Mutating a nanobody against a bacterial DUF433 protein

The starting design is a nanobody that sits against a largely helical surface of its target, a bacterial DUF433 domain-containing protein.

Target sequence: MTTNVAKTQWQYLEKRPHSWRQQLCFQGRRLKAFDVWSDMIVNDMTPQEAALNWELPLAAIYEAIDYCERNQQLLKQEAEEERHRLEAKGISVESKIIA

Starting nanobody: QVQLQESGGGLVQPGSSLRLSCAASGFTSNSYSDHWVRQAPGKGPEWVSIINVVLGSTNYATSVKGRFSISRDNPSKTLYLQMNSLRPEDSAVYYCAREVPKGRRRGEYYETEIYRGQGTQVTVSS

Here is the predicted structure of the unmutated complex.
């Protein structure tokens, strides 16, 4: 079965090989669609501002929004998996001390 | 300089309630998720709760589920932990932690970092 960078229905997003994460990244980047979508919501950014900030085509930003809105269940499942893995490693091991 | 400052801890009797706050300053980006972590004397850190800012979901360690409630005031970005029905085993230093983007670094596996404050002491004893 072909497993590296699998084709998707998405023009700007790709599945990158990972042991447990299935959500998509921007093509050629380790940047997840969820990272950009989350950043826009948390920082009240327009799609145009996100495109400039991340140096991505505007069309890619709209695709990431659509992807994230359509895949909420997967995103929630993987956010919980990330939390479990952080708990196992301890936040203090990888945390920066605030000056 | 970025700063996280926890407050609201104290000495209380079992069954009491406390509300912890975490104020954030100096961050250039918002967080993807905010956490509460606690550490009792002689023990490793224990994750307590998470709020996913974008997905709007919350989750809790089984030891506190039903008693603790995490919330966030999005305009001020202040994180809260409402702790009800406190037990002696809840005694610990409580830290807030913030997962933020690290920027647009090519080649990074995960482009986030986690910041933690200095903590606030909660002591539950009769």
């Amino acid at each position: 079965m072909t497993t590296n960078v699998a084709k998707t229905q998405w023009q700007y997003l790709e599945k990158r090989p990972h042991s447990w994460r299935q959500q998509l990244c921007f093509q050629g980047r380790r940047l997840k669609a969820f990272d950009v979508w989350s950043d826009m919501i948390v920082n009240d950014m327009t799609p145009q501002e996100a495109a400039l900030n991340w140096e991505l085509p505007l069309a890619a930003i709209y695709e990431a929004i659509d992807y994230c809105e359509r895949n909420q269940q997967l995103l929630k499942q993987e956010a919980e998996e990330e939390r479990h893995r952080l708990e196992a490693k301890g936040i203090s091991v990888e945390s920066k001390i605030i000056a | 300089q970025v700063q996280l400052q926890e407050s609201g801890g104290g000495l209380v009797q079992p069954g009491s309630s406390l509300r912890l706050s975490c104020a954030a300053s100096g961050f250039t980006s918002n967080s993807y998720s905010d956490h509460w972590v606690r550490q009792a004397p002689g023990k490793g850190p224990e994750w307590v709760s998470i709020i996913n800012v974008v997905l709007g979901s919350t989750n809790y360690a089984t030891s506190v589920k039903g008693r603790f409630s995490i919330s966030r005031d999005n305009p001020s970005k202040t994180l809260y932990l409402q702790m009800n029905s406190l037990r002696p085993e809840d005694s610990a230093v409580y830290y807030c932690a913030r997962e933020v983007p690290k920027g647009r670094r090519r080649g990074e596996y995960y482009e986030t970092e986690i910041y933690r404050g200095q903590g606030t002491q909660v002591t539950v004893s009769s």

Residues are numbered sequentially along each chain, without an antibody numbering scheme. In the nanobody's CDR2 loop, Val54 rests against the target's Trp37, Ser38 and Ile41, Leu55 lies against Phe34, Leu75 and Lys76, and Asn59 hydrogen-bonds to Glu80. CDR1 meets target Ser38 and Val42, framework Trp47 leans on Arg83 and Glu87, and Glu113 of CDR3 forms a salt bridge with target Lys96. All structures and effects on binding described here are computed, not measured.

The first candidate changes Val54 to Trp, and it ranks worse than the starting design. Valine fits against the target helix bearing Trp37 and Ile41, whereas the tryptophan variant cannot be placed with confidence. The large indole probably needs more room than this site offers.

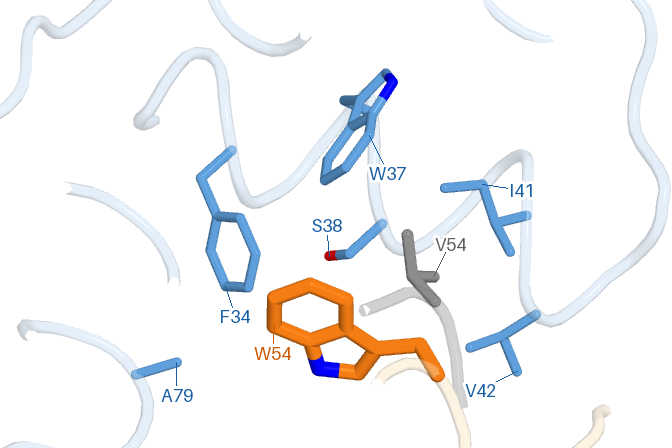
Val54 to Trp, with the old side chain in gray, the new one in orange, and target residues including Trp37, Ser38 and Ile41 in blue. These views use one predicted model apiece and draw its polar contacts as dashes; the text follows the consensus of the predictions, so the two can differ.

With Val54 to Asn and Tyr115 to Gln, predicted affinity decreases, and no reliable pose emerges. Tyr115 only grazes target Lys96, so a polar amide beside the target's nonpolar Trp37 and Ile41 is the likelier cause, although the two mutations are not separated.

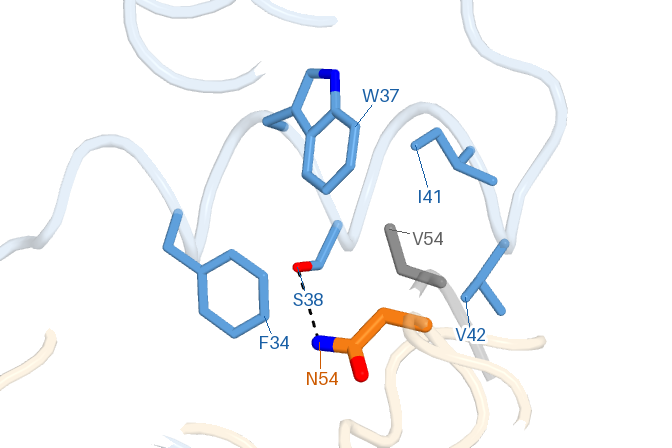
Val54 to Asn, beside target Trp37, Ser38 and Ile41.

Changing Arg104 to Tyr and Tyr110 to Glu leaves the ranking about the same. Position 104 loosens its contact with target Asn53, and position 110, which had brushed target Arg30, now puts a negative charge near target Asp39. The nanobody shifts, gaining hydrogen bonds to target Ile41 and Lys76 while losing the one to Glu80. These changes may cancel out, and the starting design remains the running best.

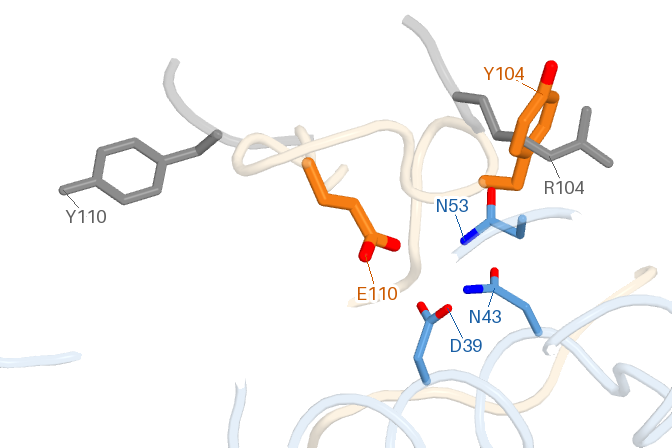
Arg104 to Tyr and Tyr110 to Glu near target Asp39, Asn43 and Asn53, with the old binder laid onto the new pose.

A candidate combining Val54 to Glu with Glu108 to Trp is less likely to bind, by the model. It has no dependable placement on the target. Glu108 scarcely reaches target Arg30, so suspicion falls mainly on the cost of burying a carboxylate where valine meets Trp37 and Ile41.

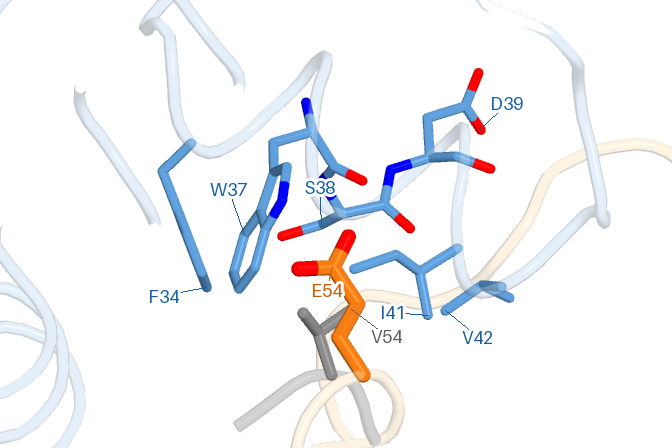
Val54 to Glu, laid onto the earlier pose near target Trp37, Ser38, Asp39 and Ile41.

When Val54 is mutated to Pro, the modelled interface improves greatly. Proline keeps valine's contacts with target Trp37, Ser38 and Ile41 and adds Val42, while the nanobody's Ile114 picks up target Val93. Proline is compact and nonpolar, and its ring restricts the backbone, so it may hold CDR2 in a shape that suits the helix. This candidate becomes the running best.

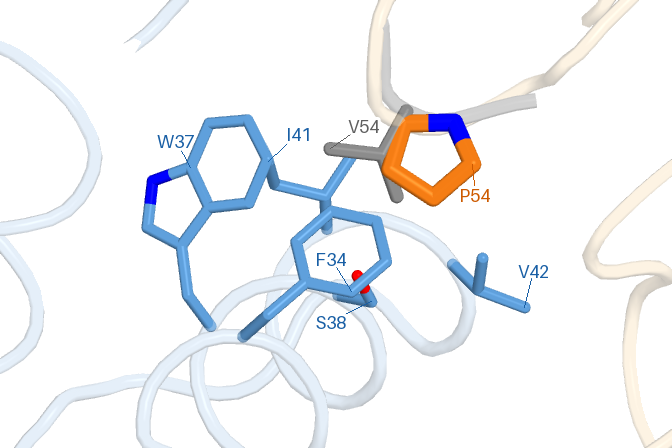
Val54 to Pro, with target Phe34, Trp37, Ser38, Ile41 and Val42.

On that background, Ser31 to Asp together with Ile50 to Tyr is predicted to bind far worse. Ser31 lies at the edge of target Val42 and Ile50 rests on target Arg83, but the variant has no trustworthy pose to compare. The new charge, the larger ring or both could be responsible.

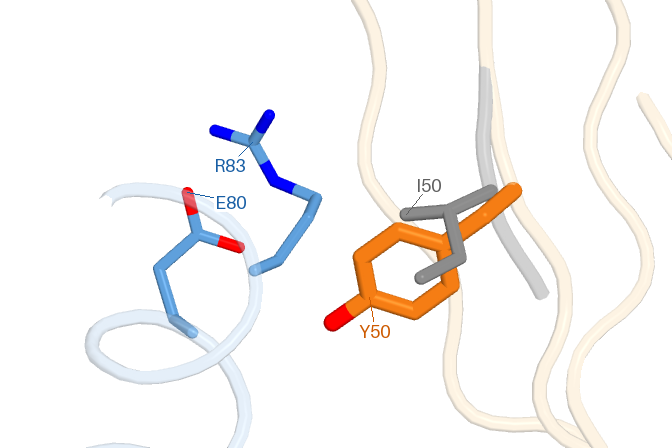
Ile50 to Tyr, superimposed on the earlier pose beside target Glu80 and Arg83.

The next candidate carries Pro54 to Leu and Leu55 to Tyr, and it ranks far worse. Leu54 reaches target Phe34 but gives up Trp37 and Val42, while Tyr55 keeps Phe34 and Lys76 but loses Trp37 and Leu75. The nanobody moves, forming new hydrogen bonds to target Glu94 and Arg29. These apparently do not compensate for two larger side chains fitting less well around Trp37.

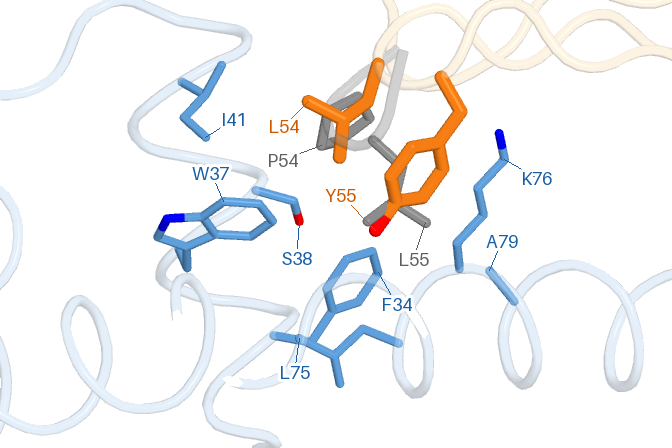
Pro54 to Leu and Leu55 to Tyr, among target Phe34, Trp37, Ile41, Leu75 and Lys76.

Mutating Ser31 to Ile sharply decreases predicted affinity. Serine makes only glancing contact with target Val42, yet with isoleucine the model no longer settles on a pose. The contacts do not explain so large an effect.

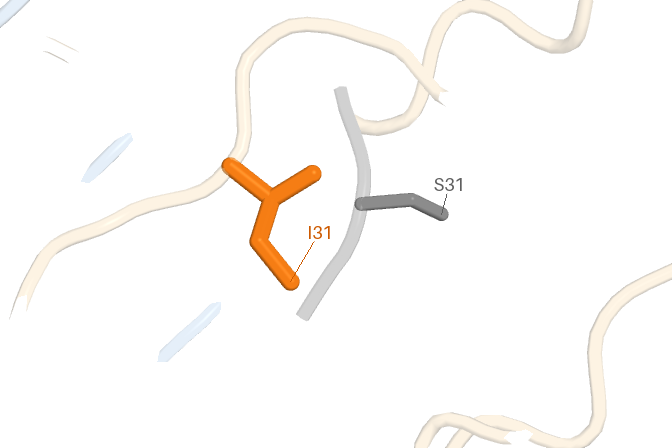
Ser31 to Ile, with no target residue close enough to be drawn.

With Ser31 to Tyr, the candidate also ranks far worse, and its placement is again uncertain. Charged, branched and aromatic replacements have now all fared badly, the charged one alongside another mutation. Serine's small size or its hydroxyl may help maintain the shape of CDR1.

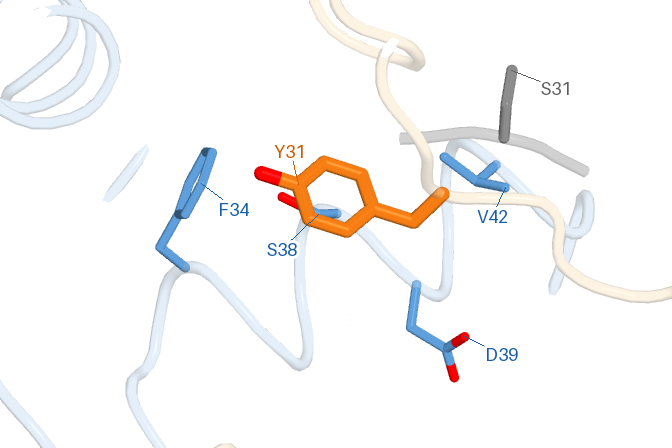
Ser31 to Tyr, laid onto the earlier pose with target Phe34, Ser38, Asp39 and Val42.

Pairing Leu55 to Tyr with Arg104 to Leu makes the modelled interface deteriorate severely. In the running best, Leu55 nestles among target Phe34, Trp37, Leu75 and Lys76, whereas Arg104 only skims the target's Trp54. The variant yields no convincing complex. The tyrosine is the stronger suspect because it replaces the more engaged residue.

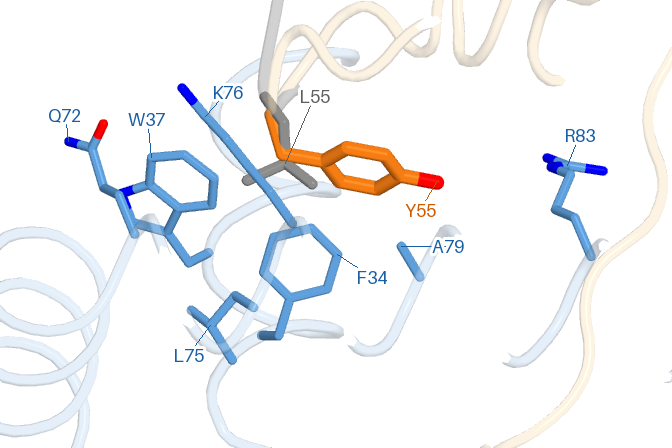
Leu55 to Tyr, with target Phe34, Trp37, Leu75, Lys76 and Arg83.

Pairing Tyr32 to Leu with Gly107 to Phe greatly increases predicted affinity. Leu32 retains the tyrosine's contacts with target Ser38 and Val42. Phe107 lies against target Arg29, where glycine had no steady partner. Elsewhere, the nanobody's Asn30 gains a backbone-to-backbone hydrogen bond with Val42, and its Arg106 loses contact with target Glu55. An aromatic ring can pack well on arginine, and the smaller leucine may let CDR1 settle closer, but neither mutation can be credited alone. Both join Pro54 in the new running best.

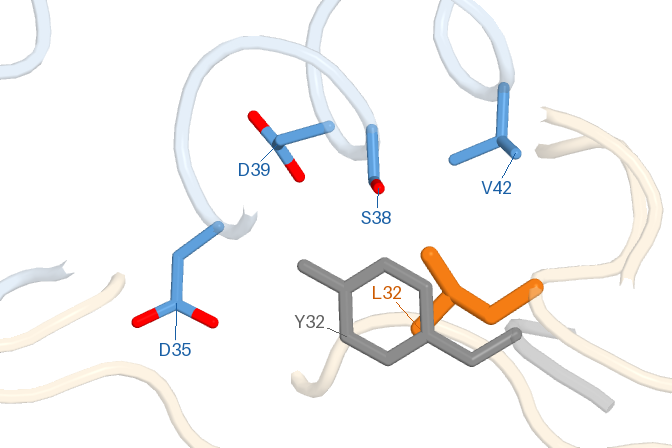
Tyr32 to Leu, beside target Asp35, Ser38, Asp39 and Val42.

Leu55 to Tyr, now made by itself, is predicted to bind far worse. Leucine's seat among target Phe34, Trp37, Leu75 and Lys76 gives way to a complex the model cannot define. This mutation is therefore damaging without a partner, probably because a long, flat ring with a polar tip fits poorly in this mostly hydrophobic site.

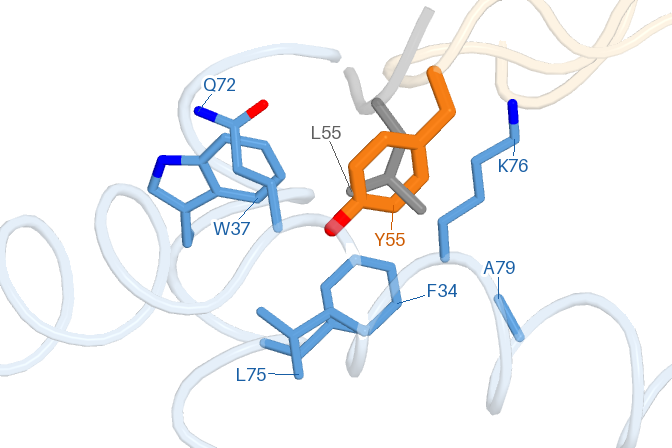
Leu55 to Tyr, with target Phe34, Trp37, Gln72, Leu75 and Lys76.

The single mutation Pro54 to Leu ranks far worse than the running best. Leucine still touches target Trp37, Ser38 and Ile41 and even adds Phe34, but the pose shifts. Despite new contacts with target Ile97 and Ile98, the nanobody loses those of Leu32 with Ser38 and Trp47 with Arg83, along with the hydrogen bond from Asn59 to Glu80. A larger side chain can thus gain contact locally while apparently unseating the rest of the interface.

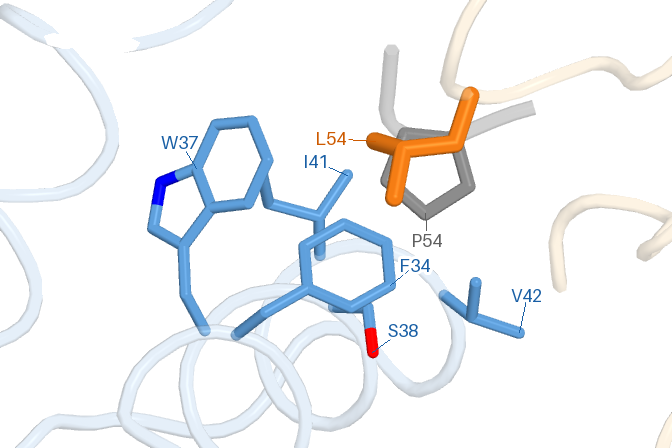
Pro54 to Leu, against target Phe34, Trp37, Ser38 and Ile41.

Changing Arg104 to Lys leaves predicted affinity essentially unchanged. Neither side chain holds a steady contact with the target, and both are positively charged, so little difference would be expected. The running best keeps its arginine.

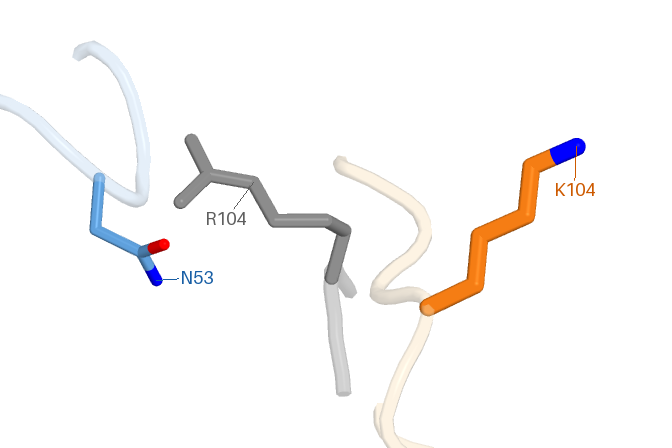
Arg104 to Lys, shown with target Asn53.

A candidate with Leu55 to Phe and Asn59 to Asp is far less likely to bind, by the model. Phenylalanine keeps leucine's neighbors and adds target Gln72, but Asp59 replaces a hydrogen bond to target Glu80 with a close approach of two negative charges. The nanobody shifts, its Arg105 gaining a salt bridge with target Asp39 as Pro54 leaves Ile41. Repulsion is a plausible cause, though the bulkier ring may contribute.

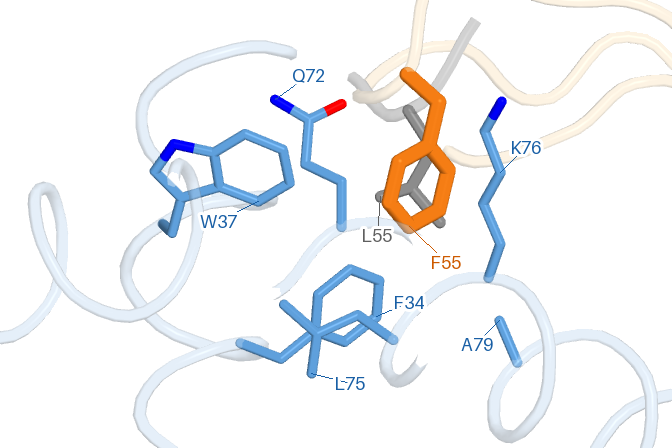
Leu55 to Phe, among target Phe34, Trp37, Gln72, Leu75 and Lys76.

With Asn30 to Met and Tyr115 to Glu, the modelled interface deteriorates greatly. Asn30 had been hydrogen-bonded through its backbone to target Val42, and Tyr115 had rested on target Ile98. The variant cannot be positioned reliably. Methionine may disturb the CDR1 backbone, and glutamate is a poor partner for isoleucine, but their effects cannot be told apart.

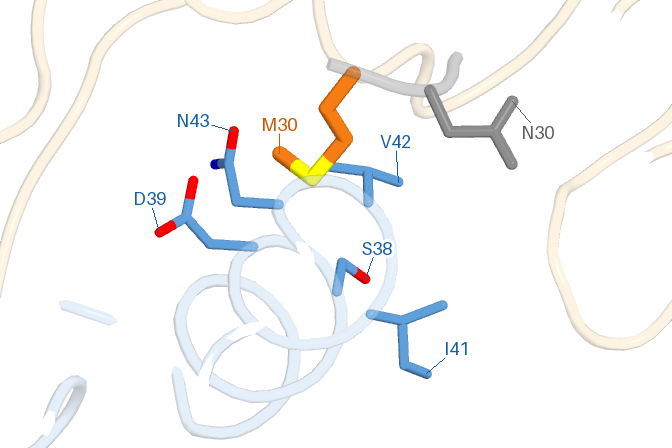
Asn30 to Met, superimposed on the earlier pose near target Ile41, Val42 and Asn43.

The best design overall carries Tyr32 to Leu, Val54 to Pro and Gly107 to Phe. It ranks far better than the start, and its interface is predicted with confidence.

Final nanobody: QVQLQESGGGLVQPGSSLRLSCAASGFTSNSLSDHWVRQAPGKGPEWVSIINVPLGSTNYATSVKGRFSISRDNPSKTLYLQMNSLRPEDSAVYYCAREVPKGRRRFEYYETEIYRGQGTQVTVSS

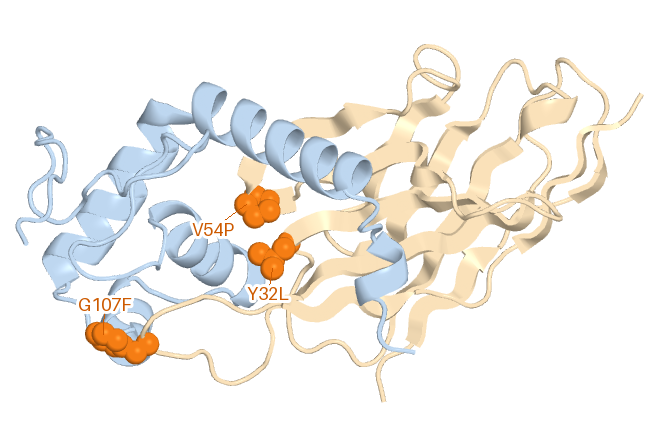
The final complex, with the target in pale blue, the nanobody in pale orange, and the mutated side chains Leu32, Pro54 and Phe107 as orange spheres.

The predictions favor a binder that meets the target's hydrophobic patch of Phe34, Trp37, Ile41 and Leu75 with nonpolar side chains of closely matched size: proline at binder position 54 and leucine at 55. Nearby, the best design keeps a neutral hydrogen-bonding Asn59 opposite target Glu80, with Trp47 and Ile50 against target Arg83. In CDR1 it retains the small Ser31 and the backbone bond from Asn30 to target Val42. Leucine at 32, against target Ser38 and Val42, and phenylalanine at 107, against target Arg29, are favored as a pair. Binder residues 113 to 116 extend the interface along the target's C-terminal stretch, and Tyr110 hydrogen-bonds to target Asp39, although none of these is tested alone.

The predictions disfavor bulky residues at binder position 54, and probably polar or charged ones too. They also disfavor tyrosine and possibly phenylalanine at 55, larger residues at 31, and probably a negative charge facing target Glu80. The changes tried at binder position 104 bring no gain. Against this target, the model prefers side chains that preserve the overall fit to those that simply reach more of the surface.